The target is shikimate dehydrogenase (NADP(+)) from Sphingomonadales.

Target sequence: MTSQRRIQTGLIGRSIGQSLSPALHEAEGRALGLDYSYRLFDIEAEPKGAAALPDILDRMQADGFAGCNVTFPVKQAVMPLLDRLSPEAEAMGAVNTVRFTADGRREGHNTDWWGFGENLRRTIPDAAVDTVVLLGAGGAGAAAAYALCRMGARELLVIDRDADRAEALVARLSGGSTILLPVPFEEAEQRLAQADGLVQATPIGMAKLPGMPIPSAALQPDMWLAEIIYVPIETELLRAARAMGCRTVDGGGMVVLQAARAIEIFTGLAADPDRMQTHLLALLQQKVN

Starting minibinder sequence: MTEEMKEFLRLAKEYVKKYEKAKRDGEDEEKLIELAFRVWDLYNKLSDLGVPDEIFEQALSDD

The predicted pose of the binder on its target:
């Protein structure tokens, strides 16, 4: 009898009881031949709330955890508790993944940028990135922006309802070869007419807020569109773009690929994104019912 | 969760209800977009406070 390699992982956050991450991670870990657990550490149950974070990390490390994911409200609070940050986590100012190393150190990573970039590259390998419009300058927008910079985008036009958010993102990511510009929302349609692609990083189109963040008339068939929303998998915006003949990328792949990257960070083994995608879609169907 | 976060979530839920009513009433696209933008504005405030998309969406489901 051969012992399976045991991997302990988890998620730290608030109100995370309905996360699909445990099922997604544990099924892929089993497929890789591991005894893989992914536990929820919901700080809503902690009397200290977010102040429990140092104690939770200490216990995970002492118990031999390979690492954990982190989400609200501890994505920033975790950073001073880490020994090292990856360059991308530093650039984005946020961590979603912590690795506990064999020598007792804590490394911070961010896998969302890679999940976005790889999803786009796998789906539309020849996507032009000379001019890209980004709607939404929040955390998902920042991950997409970082990925586009790494892909060699020449010009990235950042649009948000709050001009300060667009300016802050531009300032955070400027300094490389990509020209980042904050653009008023009123100019979105004009700028889309000349863009290679549109990245949708706003909440409009979620199951609980259906609709379009821009008029369908702003779309043109030569552009590609990358949607970050994955509930529903087909947003109104994706449906409109497909009817017009645009090449499209849905948000399910980003979810899978960011998790696959985290598994790779935790285990050193390459996860199978196609297997994980099939599982994600099955989980999403169960959740709808 | 702070009192500020709770107030932004309450307002966001209120605007979603207004959006749904406006859609049922056959209001024009311009009105629907304006109501959706109010929710986007509140999403931005909550996102700046660190509230993730999943928590925001879950809160919009709660009656």
């Amino acid at each position: 009898m051969t012992s399976q390699r045991r991997i302990q992982t988890g998620l730290i956050g608030r109100s995370i009881g309905q996360s699909l991450s445990p099922a997604l991670h544990e099924a892929e870990g089993r497929a890789l031949g591991l005894d893989y657990s992914y536990r929820l550490f919901d700080i809503e149950a902690e009397p200290k709330g977010a102040a429990a974070l140092p104690d939770i990390l200490d216990r995970m490390q002492a118990d031999g955890f390979a690492g954990c994911n982190v989400t609200f409200p501890v994505k920033q609070a975790v950073m001073p508790l880490l020994d090292r940050l990856s360059p991308e986590a530093e650039a984005m100012g946020a961590v979603n993944t912590v690795r506990f190393t064999a020598d007792g150190r804590r490394e911070g990573h961010n896998t969302d940028w890679w999940g976005f970039g790889e999803n786009l590259r796998r789906t539309i390998p020849d996507a032009a990135v000379d001019t890209v419009v980004l709607l939404g300058a929040g955390g998902a927008g920042a991950a997409a922006a970082y990925a586009l910079c790494r892909m060699g985008a020449r010009e990235l036009l950042v649009i948000d309802r709050d001009a300060d958010r667009a300016e802050a993102l531009v300032a955070r990511l400027s300094g490389g070869s990509t020209i980042l510009l904050p653009v008023p929302f009123e100019e979105a349609e004009q700028r889309l007419a000349q863009a290679d692609g549109l990245v949708q990083a706003t909440p409009i189109g979620m199951a609980k807020l259906p609709g379009m963040p821009i008029p369908s008339a702003a779309l043109q068939p030569d552009m590609w569109l990358a949607e970050i929303i994955y509930v529903p998998i087909e947003t109104e915006l994706l449906r409109a773009a497909r009817a017009m003949g645009c090449r499209t990328v849905d948000g399910g792949g980003m979810v899978v690929l960011q998790a696959a990257r985290a598994i790779e960070i935790f285990t050193g083994l390459a996860a199978d994104p196609d297997r994980m995608q099939t599982h994600l879609l099955a989980l999403l169907q169960q959740k709808v019912n | 969760m702070t009192e500020e976060m709770k107030e932004f979530l309450r307002l966001a839920k209120e605007y979603v209800k207004k959006y749904e009513k406006a859609k049922r009433d056959g209001e024009d696209e311009e009105k629907l977009i304006e109501l959706a933008f109010r929710v986007w504005d509140l999403y931005n405030k909550l996102s700046d406070l660190g509230v993730p998309d999943e928590i925001f969406e879950q809160a919009l489901s709660d009656d």

All structures and effects on binding described here are computed, not measured.

The first variant makes the change S47→D in the binder's second helix, and predicted affinity increases. The serine only grazes the target's R165, whereas the aspartate forms a salt bridge with it. Pairing a negative charge with this arginine probably explains the gain, which comes even though binder E57 and S61 lose contact with target K208. This variant becomes the parent.

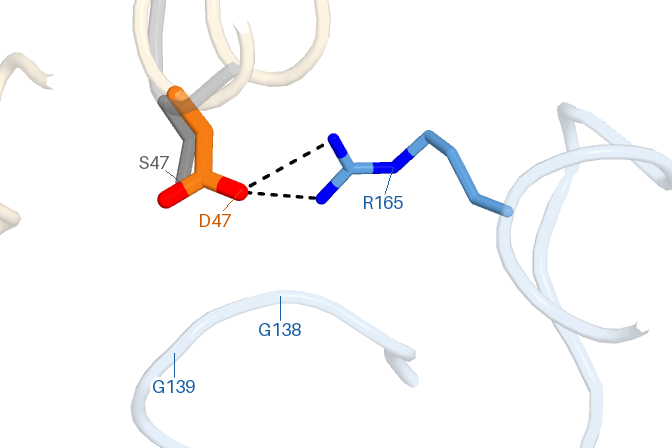
S47→D, with the old side chain in gray, the new one in orange, and target G138, G139 and R165 in blue. Here and below, any dashes link polar atoms that lie close in one sampled model; some don't hold up in repeat predictions, and the text doesn't count them.

N44→Y, a turn earlier in the same helix, is predicted to impair binding. The asparagine hydrogen-bonds to target D160 and R165. Tyrosine keeps the bond to D160 and lies against D162 and R165, but the hydrogen bonding to R165 disappears and the binder shifts on the target. The compact amide seems to fit this polar site better than a bulky ring, and N44 stays.

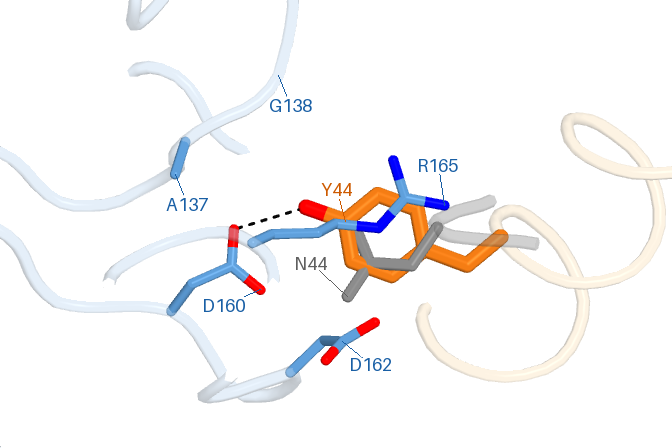
N44→Y beside target D160, D162 and R165.

With W40→F, also in the second helix, computed binding goes down sharply. The tryptophan spreads across target D160, R161, F185, T202, P203 and I204. Phenylalanine is still aromatic, but its smaller ring no longer reaches D160 or F185, which suggests that the full shape of the indole matters. The parent keeps W40.

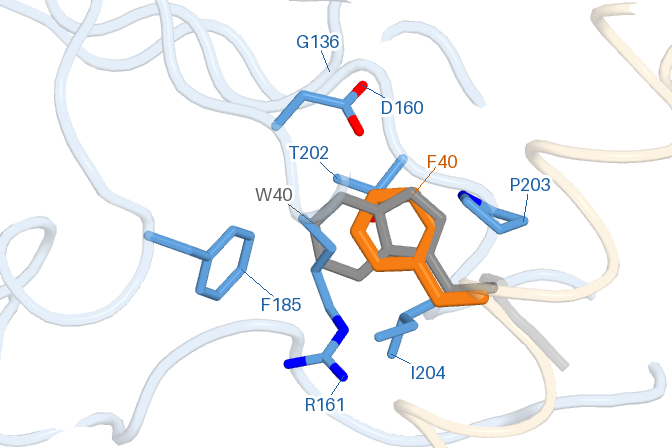
W40→F among target D160, R161, F185 and T202 to I204.

A variant with Y43→V in the second helix is less likely to bind, by the model. Both side chains touch target P203, but with valine the binder settles differently, and its Y19 loses a hydrogen bond to the backbone of target P210. The larger ring at position 43 may help to seat the binder, and it is retained.

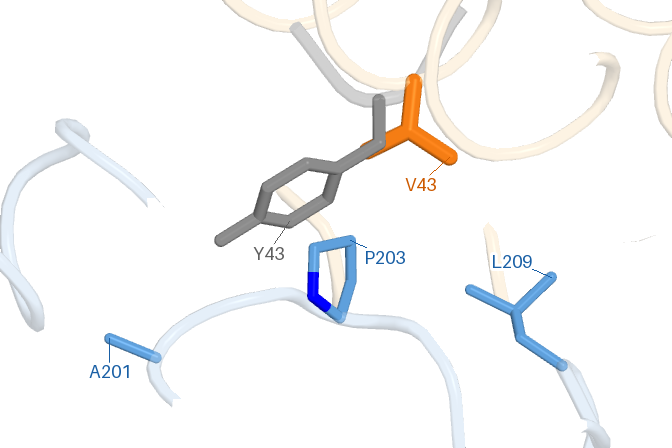
Y43→V near target A201, P203 and L209.

Combining R38→K in the second helix with I55→E in the third leaves predicted affinity about the same. Neither arginine nor lysine at position 38 makes lasting contact with the target. The glutamate forms a salt bridge with target R14, which the isoleucine only brushes, while binder Y19 and A36 lose contact with target L209. Gains and losses may cancel, so a new salt bridge does not guarantee progress. Neither change is kept.

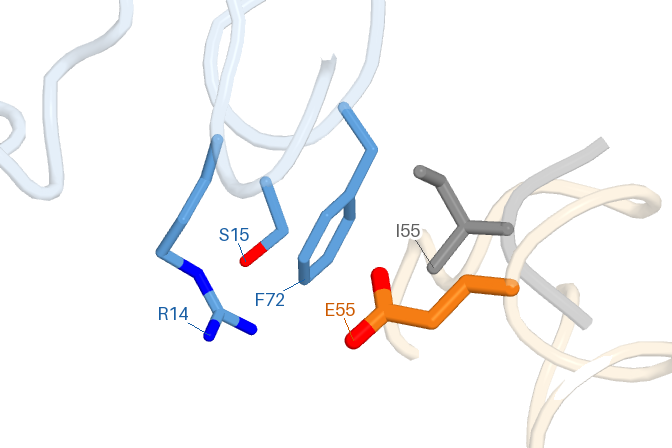
I55→E with target R14, S15 and F72.

Computed binding holds roughly steady with Q58→R in the third helix. The glutamine lightly touches target S15, and the arginine rests against target Q18 instead. Its new charge forms no salt bridge, which may be why it adds so little. The parent is unchanged.

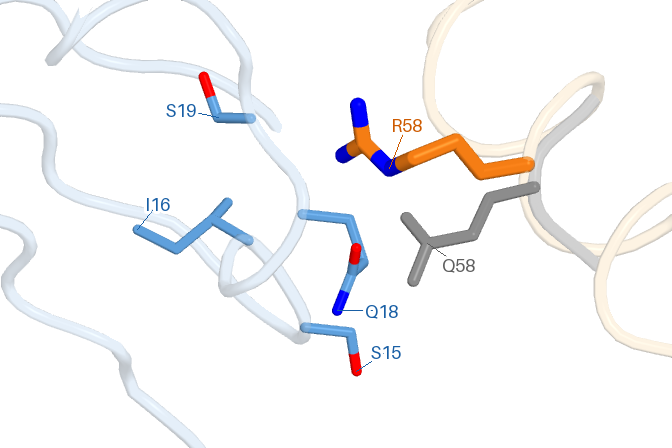
Q58→R alongside target S15, I16, Q18 and S19.

The next variant carries W40→V, and predicted affinity decreases. Valine holds on to target P203 and I204 but gives up the tryptophan's contacts with D160, R161, F185 and T202, presumably because it is too short. The penalty is milder than with phenylalanine, so size alone does not set the cost. New contacts from binder E29 and I33 to target P215 may compensate in part. W40 remains.

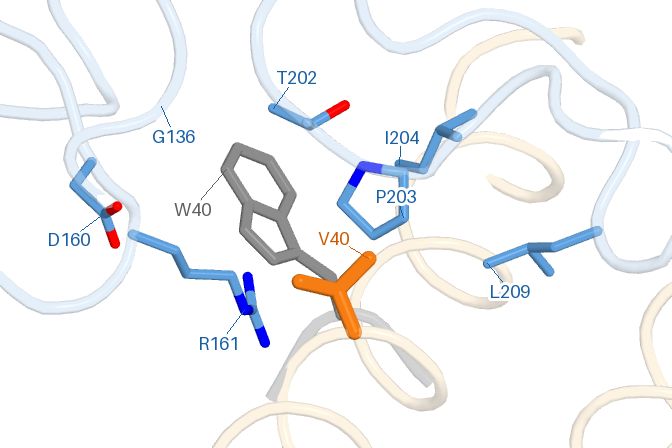
W40→V facing target D160, R161 and T202 to I204.

Together, W40→Y and S61→D, the latter in the third helix, are predicted to impair binding. Tyrosine misses target D160 and F185, just as phenylalanine does. The aspartate makes fuller contact with target K208 than the serine did, though without a salt bridge. The earlier variants point to loss of the tryptophan as the likelier cause, but the effect of D61 is not isolated. Both changes are dropped.

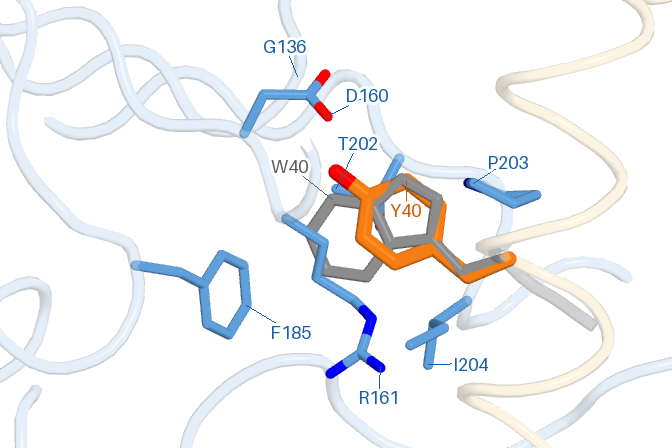
W40→Y amid target D160, R161, F185 and T202 to I204.

When Y19→W in the first helix is paired with L60→Q in the third, computed binding goes down. The tyrosine lies against target L209 and P210 and hydrogen-bonds to the P210 backbone. Tryptophan touches target P210, G211 and E236 but lacks that bond. At position 60, the leucine's contact with target K208 gives way to a glutamine contact with M206, and the binder as a whole moves. Either change could be responsible, and neither is carried forward.

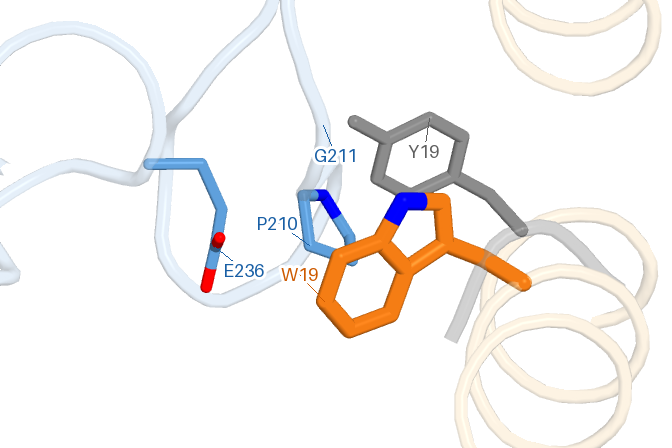
Y19→W near target P210, G211 and E236, with the old binder overlaid on the new pose.

V16→Y, in the first helix, makes the design far less likely to bind, by the model. The valine scarcely reaches target K208, while tyrosine hydrogen-bonds to its backbone and presses against both K208 and L209. However, binder Y19 and A36 lose target L209, and binder L60 loses K208. The large ring appears to make its own contacts by crowding out its neighbors. The change is discarded.

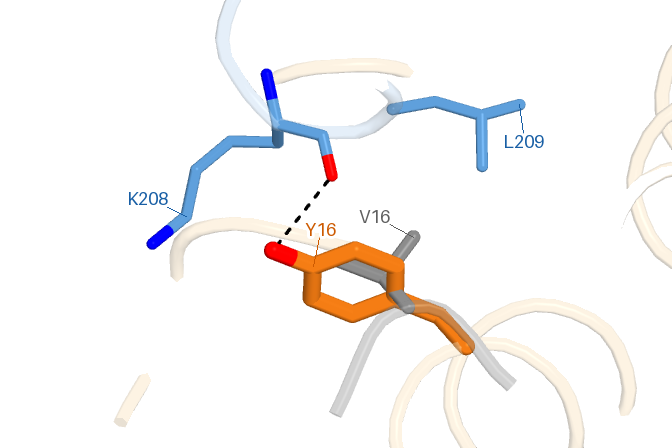
V16→Y next to target K208 and L209.

Predicted affinity increases with V16→A in the first helix plus A36→M in the second. Alanine at position 16, like valine, only skims target K208. Methionine at 36 keeps the contact with target I204 but not the one with L209. Elsewhere, binder W40 trades target D160 for L135, and binder D48 is no longer close to the like-charged target D162. A more hydrophobic setting for the tryptophan and less repulsion could both help, but the contacts give no clear explanation and neither change can be credited alone. This variant is the new parent.

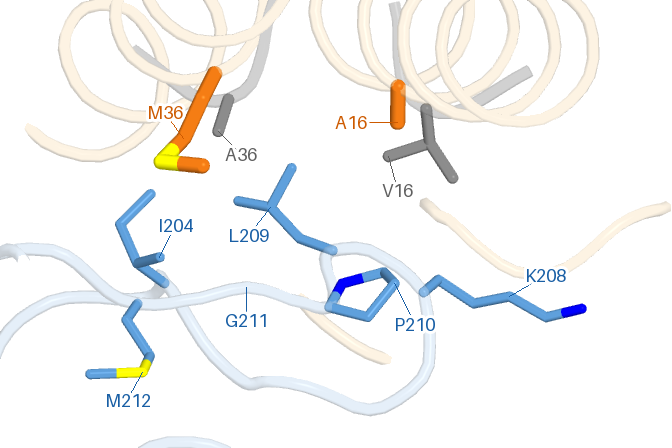
A36→M and V16→A with target I204 and K208 to M212.

In the third helix, the pair E57→N and S61→M is predicted to improve binding. The glutamate touches target M206 and V231; asparagine stays against M206 and hydrogen-bonds to the V231 backbone. Methionine reaches target A207 and V231, where serine had only a glancing contact with K208. Binder Q58 also gains a hydrogen bond to target K287. A neutral amide and a longer hydrophobic side chain plausibly suit this largely nonpolar patch, though their shares are unknown. Both changes pass into the parent.

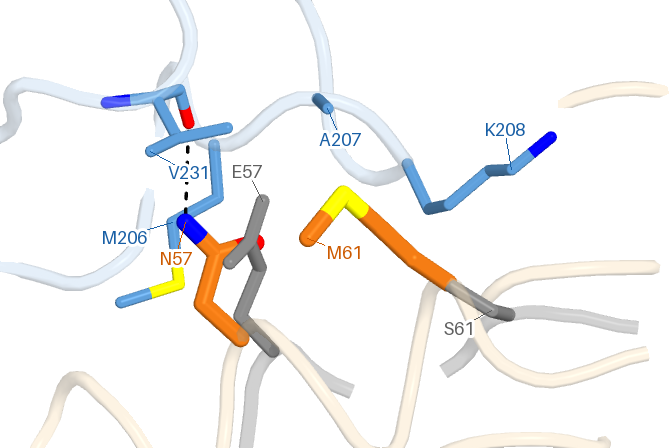
E57→N and S61→M beside target M206, A207, K208 and V231.

With Y19→M and W40→F made together, predicted affinity decreases. Methionine has little contact with target L209 and P210 and loses the tyrosine's hydrogen bond to the P210 backbone. Phenylalanine reaches target F185 this time, but not L135, which the tryptophan touches in this parent. Both losses may contribute, and the parent keeps Y19 and W40.

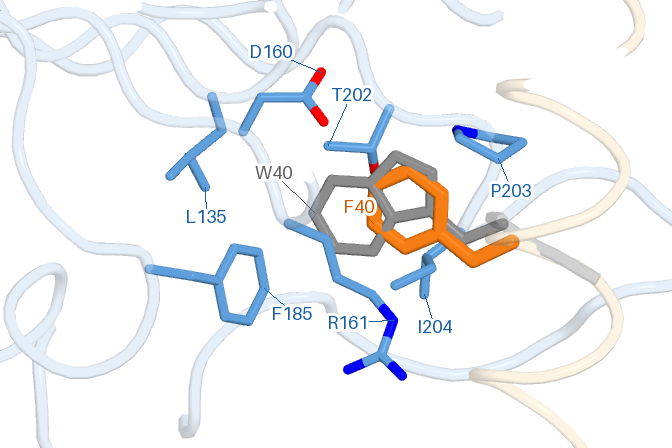
W40→F among target L135, R161, F185 and T202 to I204.

Computed binding goes down steeply for T2→Y, in the binder's N-terminal loop, combined with L60→E in the third helix. The threonine has no stable partner, while tyrosine meets target R14. Glutamate, like leucine, lies against target K208, but forms no salt bridge despite the opposite charges. Meanwhile binder E20 loses target K208, binder W40 loses L135, and binder N57 loses its hydrogen bond to V231. Leucine may suit the lysine's hydrocarbon stem better, although the tyrosine could also be at fault. Neither change is adopted.

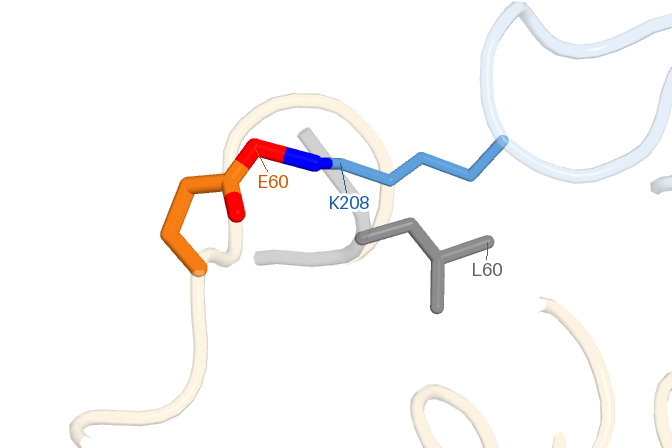
L60→E at target K208, with the old binder overlaid on the new pose.

The best design overall carries V16→A, A36→M, S47→D, E57→N and S61→M. By the model, it is far more likely to bind than the starting design, and its interface is predicted with confidence.

Final sequence: MTEEMKEFLRLAKEYAKKYEKAKRDGEDEEKLIELMFRVWDLYNKLDDLGVPDEIFNQALMDD

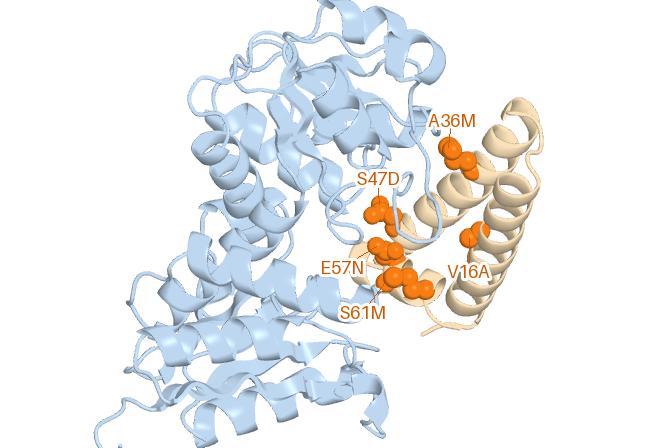
The final complex, with the target in pale blue, the binder in pale orange and the side chains that differ from the start as orange spheres.

Against this target, the predictions favor a binder anchored by tryptophan at position 40, lying across target L135, R161, F185 and T202 to I204. Around it they favor a ring at 43 against target P203, a compact amide at 44 bonding to target D160 and R165, and an aspartate at 47 paired with R165. Binder D41 and D48 add salt bridges to target R161 and R165, respectively, though neither position is varied.

Along the target's loop from M206 to P210 and at nearby V231, the evidence comes mostly from paired changes. It favors a binder with tyrosine at 19 and asparagine at 57 for hydrogen bonds to the target's backbone, hydrophobic side chains at 60 and 61, and a small residue at 16 together with methionine at 36 against target I204.

The predictions argue against replacing W40, even with another aromatic, against shrinking Y43, and against bulky rings at 16 or 44. Less certainly, they also disfavor polar replacements for L60. A new contact is best judged alongside the existing ones that it displaces.